Antibody Fv variants against ribonuclease P protein component 4

The starting design was an antibody Fv modelled against ribonuclease P protein component 4 from Euryarchaeota. It sat across a patch of strands and adjoining loops, with the heavy chain (HC) mainly over the strands and the light chain (LC) mainly over the loops. All structures and binding outcomes described here came from calculation, not from experiment.

Target sequence: MVDIVKRRDWEKKEKKKIAIERIDTLFTLAERVARYSPDLAKRYVELALEIQKKAKVKIPRKWKRRYCKRCHTFLIPGVNARVRLRTKRMPHVVITCLECGYIMRYPYLREVKQKRKKAT

Starting design: VH: QVQLVQSGAEVKKPGASVKVSCKAFGYTFTDHFMHWVRQAPGQGLEWVGWINPDDGITRYAQKFQGRVTMTRDTSISTAYMELSRLRSDDTAVYYCARNASEDDPYLPSWGQGTMVTVSS VL: DIQMTQSPSSVSASVGDRVTIACQASQYIRLYLNWYQQRPGKAPQLLIYAASNLQSGVPSRFSGSGSGTDFTLTINSLQPEDFATYYCQQDYLFPFTFGGGTKLEIK

Here is the predicted structure of the unmutated complex.
């Protein structure tokens, strides 16, 4: 009974590890081809998002800001994405996808950590 | 309540330019994109482009690239569309329309339209 | 550019009829398809956004369905005020193209 439960937990952990590795591989492929084959890069992003949903894992942090949440274009700042710094509402990074107009907003990590420390 | 009020009808000769205005009421002007859509007499709808009033970034349909300029004046909550080197096939009603939100580009709010007639 | 093809270009129907209007995209657009109604001499009005979501204030006799490339607008039990021109529009990728329109006329 106990050994069967430990084996099932190990299998779940291994499946999630494999899923994260596959997601990382797909985003790496998307980055490699994005300038030459934007449609193929988009398909790699979409496949990674399907794996993420099925395996219930998080997209690795290094890729989180590298695709459009709406149209799934792989983002290359200065080519198909515009990056700006804004203070409206709060200090944050604004990334505009130039393929569909979707705006993605991310707070400054340093500013957010300082505000959290002051609140505690 | 959202209201978009456009400038009056214009009659122009070929080769001239026209500048249509769209004054926004009932919302924070810089929080929403402004789109421009035209309709030739007896024809369908044609997307011209949009402007983000917050930072002035624009995108135009390729057909209008080089002839259209979209601007805004945030102090009076007004968007502008200027079309240059007018031809007779630019005769149309020009609409401004506001998107639902920064994340949602569908168009729930429209101006009344501005008839631009290009004739010799 | 993504081409949007509506069919039929016109349809004649009676009050109380059920009508469907088709819209086909030239490439995959997920669910990013909107429907607008335009009465003669008026600005377009939003009916449906994201394929199937009913805009606030729009009667429940209107419905939308589809995904990918094939979409439909359905009007159940036509009313006199429904005789107008209907446009689909994709908002997946720039330029945000419209269909050619479908004119709904009294039979």

Residues are numbered sequentially along each chain, not by an antibody scheme. Binder residues carry HC or LC, and residues without a chain label belong to the target.

On the strand side, HC Asp54, HC Asp55 and HC Glu102 formed salt bridges with the target's Arg86, Arg84 and Arg105, respectively. HC Phe33 lay against Ile103, and HC Asp103 against Tyr102. On the loop side, the target's Arg70 was surrounded by LC Arg30, LC Tyr32, LC Asp91 and HC Pro105, while the LC CDR3 loop ran past Cys71 to the stretch from Leu98 to Gly101. Each variant below was compared with its parent, meaning the best design at that point.

With LC Tyr32→Val, in CDR1, predicted affinity decreased sharply. The tyrosine had rested against Arg70 and hydrogen-bonded to its backbone. Valine is much shorter and has no hydroxyl, so it probably could do neither job, although the variant could not be placed reliably on the target and its contacts remained unknown. The tyrosine was kept.

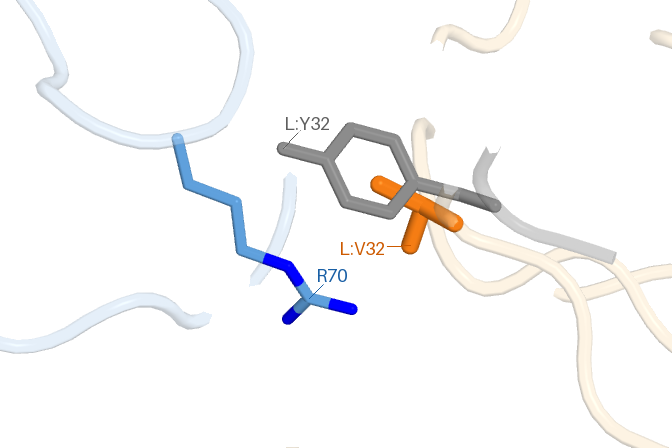
LC Tyr32→Val beside target Arg70, with the old side chain in gray, the new one in orange and the target in blue. Dashes in these pictures mark polar contacts in a single prediction; the text follows the consensus of the predictions, so the two can differ.

HC Trp50→Asn, in CDR2, was disfavored by the calculation. In the parent the tryptophan only grazed Gly101, and the variant gave no dependable model of the complex. So small a contact does not explain the loss. The large ring may have supported the neighboring binder loops in a way that a small polar amide could not.

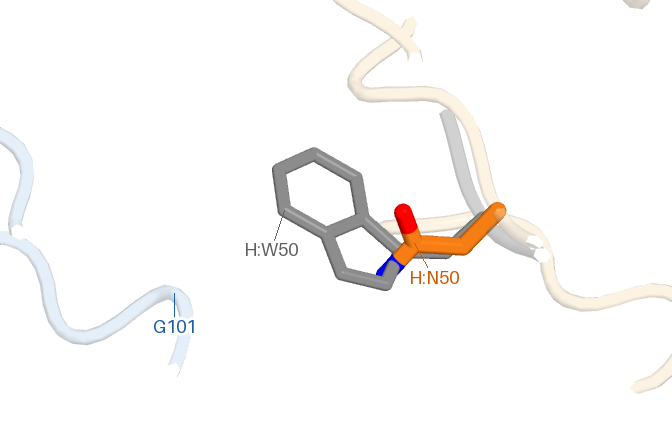
HC Trp50→Asn, shown with target Gly101.

Computed binding went down with LC Phe94→Leu, in CDR3. The phenylalanine had covered Leu98, Glu99, Cys100 and Gly101, and its backbone had hydrogen-bonded to that of Glu99. The leucine variant did not settle into a well-defined pose. A branched aliphatic side chain may have fitted this stretch less well than a flat ring, suggesting that hydrophobicity alone was not enough.

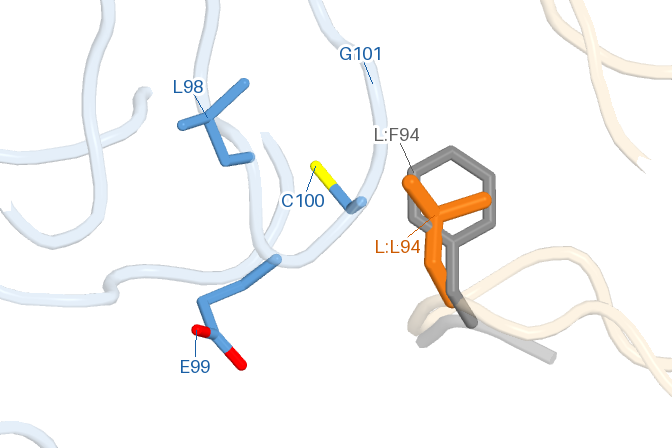
LC Phe94→Leu with target Leu98, Glu99, Cys100 and Gly101.

HC Pro105→Leu, in CDR3, brought a large increase in predicted affinity. The leucine lay against Arg70 as the proline had, and elsewhere HC Ile57 gained a contact with Leu98. Leucine offers a longer nonpolar side chain and frees the backbone from the proline ring, which may have let the HC settle more closely onto the target. The contact changes were modest for so large an effect. This variant became the parent.

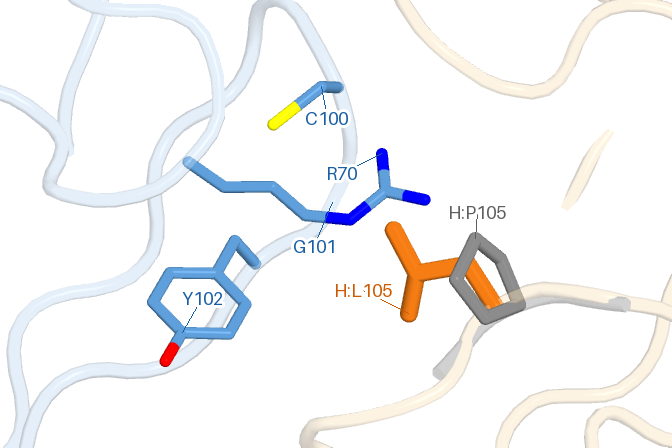
HC Pro105→Leu among target Arg70, Cys100, Gly101 and Tyr102.

LC Phe96→His, in CDR3, was predicted to be strongly deleterious. The phenylalanine had made only a glancing contact with Cys100, whereas the histidine hydrogen-bonded to that residue's backbone. HC Leu105 picked up a contact with Gly101, but HC Ile57 lost the one with Leu98. A polar ring in a sheltered position must give up its interactions with water, and the new hydrogen bond may not have repaid that cost. The parent was retained.

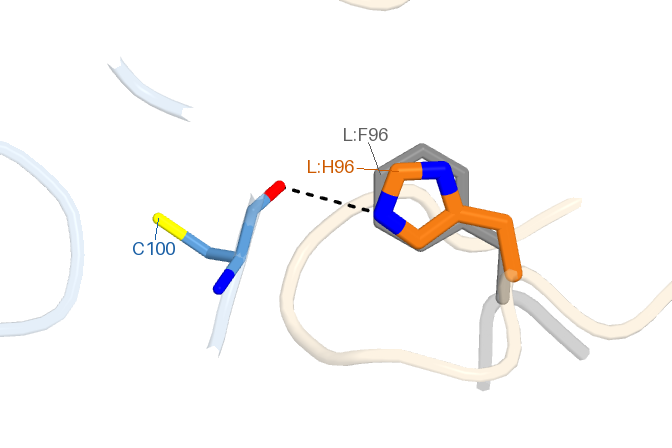
LC Phe96→His next to target Cys100.

Computed binding was essentially unchanged by LC Phe94→Asn. The broad contact of the ring shrank to Glu99 alone, but the asparagine added hydrogen bonds to the backbone of Leu98 and Glu99, and the backbone-to-backbone bond with Glu99 survived. HC Leu105 and LC Phe96 also closed in on Cys100. These gains apparently offset the lost aromatic surface, by a polar route that leucine could not have offered. The mutation was not carried forward.

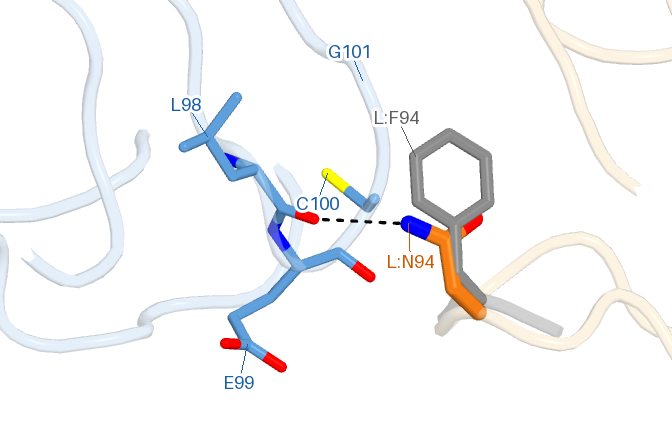
LC Phe94→Asn alongside the target stretch from Leu98 to Gly101.

The variant carrying HC Arg59→Trp, in CDR2, was expected to be a much weaker binder. The arginine had lain along Leu98 and hydrogen-bonded to its backbone. No trustworthy placement emerged for the variant. A rigid, bulky indole probably could not follow the path of the flexible arginine or present a donor at the same spot. Arginine stayed.

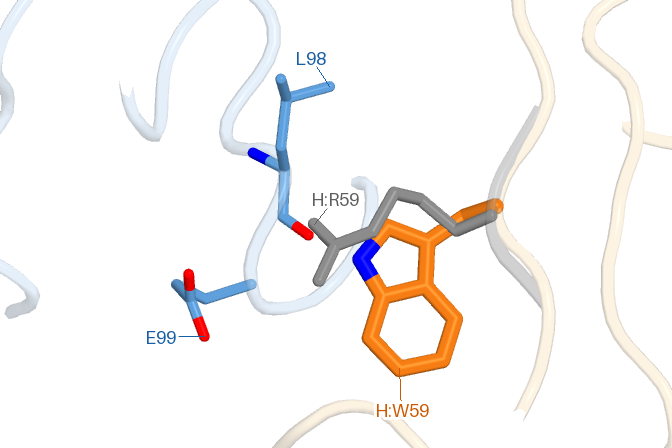
HC Arg59→Trp near target Leu98 and Glu99, with the variant superimposed on the parent's pose.

HC Asp103→Gln, in CDR3, was favored by the calculation. The aspartate had both touched and hydrogen-bonded to Tyr102. The glutamine stayed against that ring but made its hydrogen bond to the backbone of the target's Ile103 instead. Its extra methylene and its amide, which can both donate and accept hydrogen bonds, plausibly suited it to reaching the strand backbone. The mutation joined HC Leu105 in the parent.

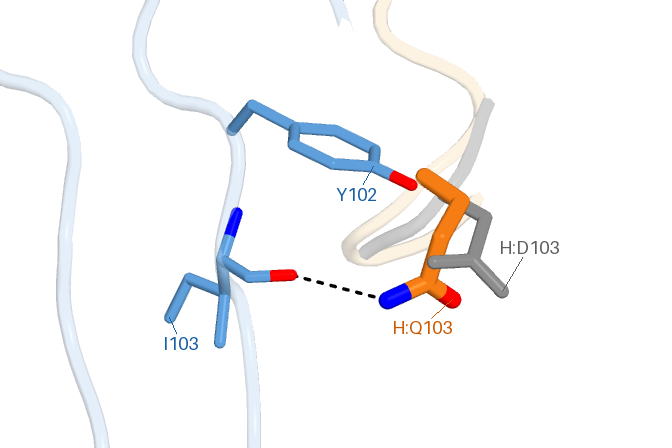
HC Asp103→Gln with target Tyr102 and Ile103.

Predicted affinity decreased with HC Phe33→Arg, in CDR1. A nonpolar contact with Ile103 was exchanged for a hydrogen bond to the backbone of Gly101. At the same time HC Asp55 lost its packing against Arg82, and HC Ile57 and HC Arg59 lost theirs against Leu98. Accommodating the long, charged side chain seemed to disturb the neighboring CDR2 loop, and the variant was set aside.

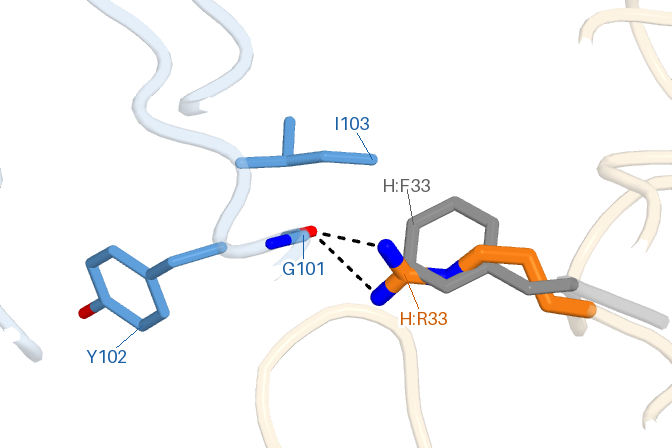
HC Phe33→Arg beside target Gly101, Tyr102 and Ile103.

At the same position, HC Phe33→Ser was predicted to be beneficial. The serine gave up the contact with Ile103 and made no lasting one of its own, but HC Trp50 now lay against Thr96, Leu98 and Gly101. The likely explanation is that a small residue left room for the tryptophan to meet the target, which neither phenylalanine nor arginine did. The serine was carried forward with HC Gln103 and HC Leu105.

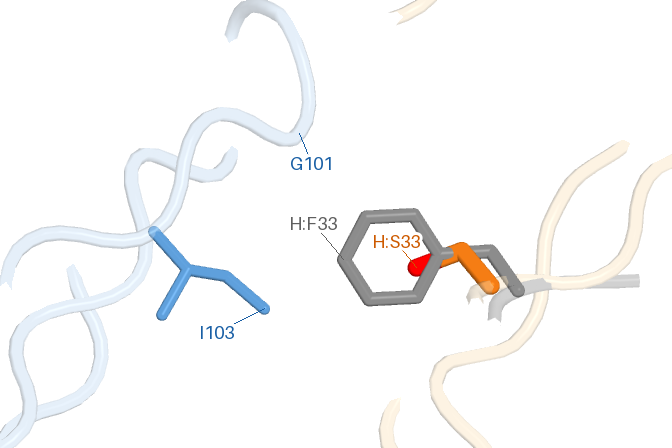
HC Phe33→Ser, shown with target Gly101 and Ile103.

Computed binding went down steeply with LC Arg30→Phe, in CDR1. The arginine had hydrogen-bonded to the Arg70 backbone and to His72, against which it also rested. In the variant the binder shifted on the target, and the phenylalanine lay against Pro77, Gly78 and Val83. A phenyl ring cannot replace those hydrogen bonds, which had probably helped hold the LC in register. The parent stood.

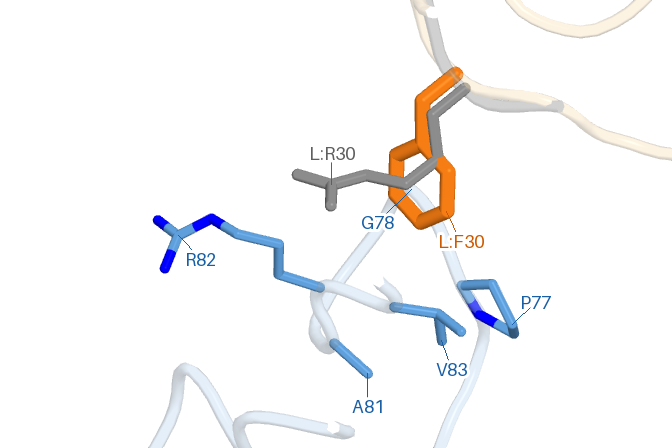
LC Arg30→Phe with target Pro77, Gly78, Ala81, Arg82 and Val83, with the parent binder superimposed on the variant's pose.

The calculation strongly disfavored LC Phe94→Glu. The mutation removed the ring that had covered Leu98 through Gly101, and the resulting complex was too uncertain for its contacts to be read. A carboxylate here may have been repelled by Glu99. Unlike the amide of asparagine, it also could not have donated hydrogen bonds to backbone carbonyls. The mutation was dropped.

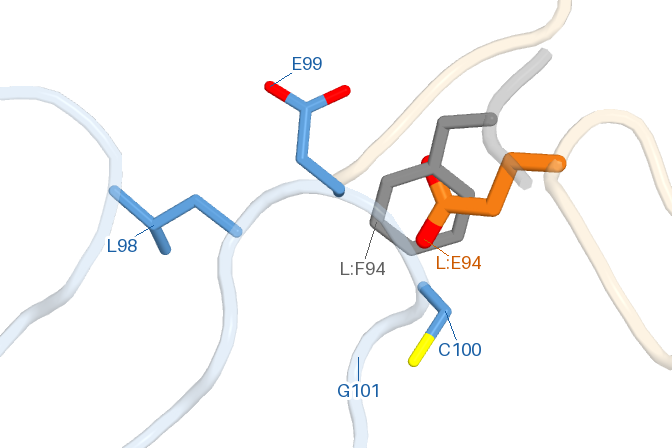
LC Phe94→Glu and target Leu98, Glu99, Cys100 and Gly101.

LC Phe94→Ser gave a variant expected to be a far weaker binder. At this position only the backbone hydrogen bond with Glu99 remained. LC Phe96 gained a contact with Cys100, but HC Trp50 came away from Thr96 and Leu98, and HC Leu105 from Tyr102. Serine was apparently too short to supply either the surface of phenylalanine or the side-chain hydrogen bonds of asparagine, although asparagine had been tried in an earlier parent. Phenylalanine remained in place.

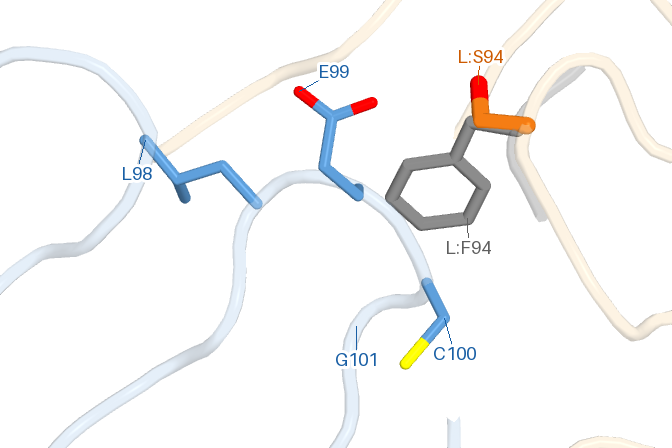
LC Phe94→Ser beside target residues Leu98 through Gly101.

LC Phe96→Leu was predicted to be neutral. The phenylalanine had only brushed Cys100, and the leucine had no consistent contact with the target. Taken with the histidine variant, this suggested that nonpolar character mattered more here than a ring or a direct contact. The parent was left unchanged.

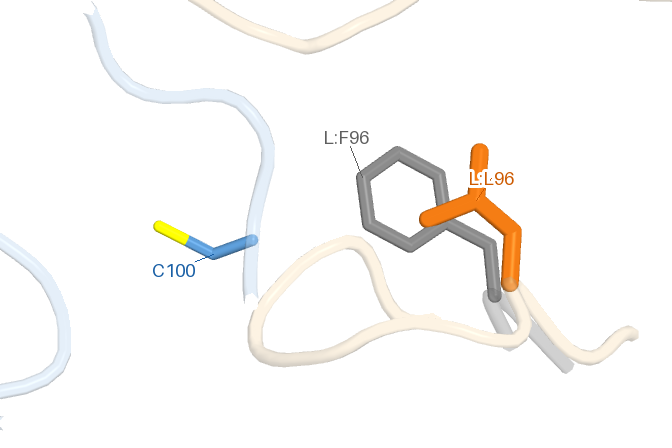
LC Phe96→Leu near target Cys100.

The best design overall combined HC Phe33→Ser, HC Asp103→Gln and HC Pro105→Leu with the starting LC. Its predicted affinity was far higher than that of the starting design, and its interface was modelled with confidence.

Final design: VH: QVQLVQSGAEVKKPGASVKVSCKAFGYTFTDHSMHWVRQAPGQGLEWVGWINPDDGITRYAQKFQGRVTMTRDTSISTAYMELSRLRSDDTAVYYCARNASEQDLYLPSWGQGTMVTVSS VL: DIQMTQSPSSVSASVGDRVTIACQASQYIRLYLNWYQQRPGKAPQLLIYAASNLQSGVPSRFSGSGSGTDFTLTINSLQPEDFATYYCQQDYLFPFTFGGGTKLEIK

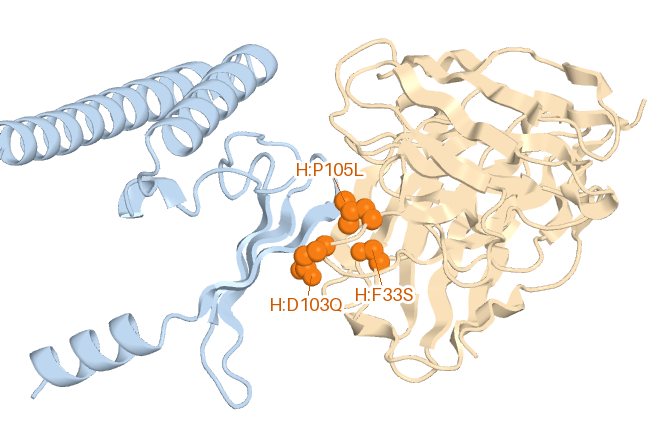
The whole final complex, with the target in pale blue, the binder in pale orange and the side chains of HC Ser33, HC Gln103 and HC Leu105 as orange spheres.

Against this target, the predictions favored a close-packed center flanked by charged and hydrogen-bonding groups. At the center of the final model, the large ring of HC Trp50 met Thr96, Leu98 and Gly101, apparently helped by a small residue at HC position 33. The nonpolar HC Leu105 touched Arg70, Cys100, Gly101 and Tyr102, and HC Gln103 supplied a neutral amide beside the Ile103 backbone. Around these, acidic residues paired with the target's arginines: HC Asp54 with Arg84 and Arg86, HC Asp55 with Arg82, HC Glu102 with Arg105, and LC Asp91 with Arg70. These acidic positions were never varied, so their importance was inferred from the structure alone.

Along the target's loops, the calculations favored keeping LC Arg30, LC Tyr32 and HC Arg59, all long side chains able both to pack and to donate hydrogen bonds. LC position 94 was best served by a side chain that engaged the stretch around Glu99, either the ring of phenylalanine or the amide of asparagine, and not by leucine, serine or glutamate. LC position 96 accepted nonpolar phenylalanine or leucine but not histidine. The predictions also argued against replacing LC Arg30 or HC Arg59 with an aromatic residue, shrinking LC Tyr32 or HC Trp50, and gaining a hydrogen bond at the expense of the surrounding packing.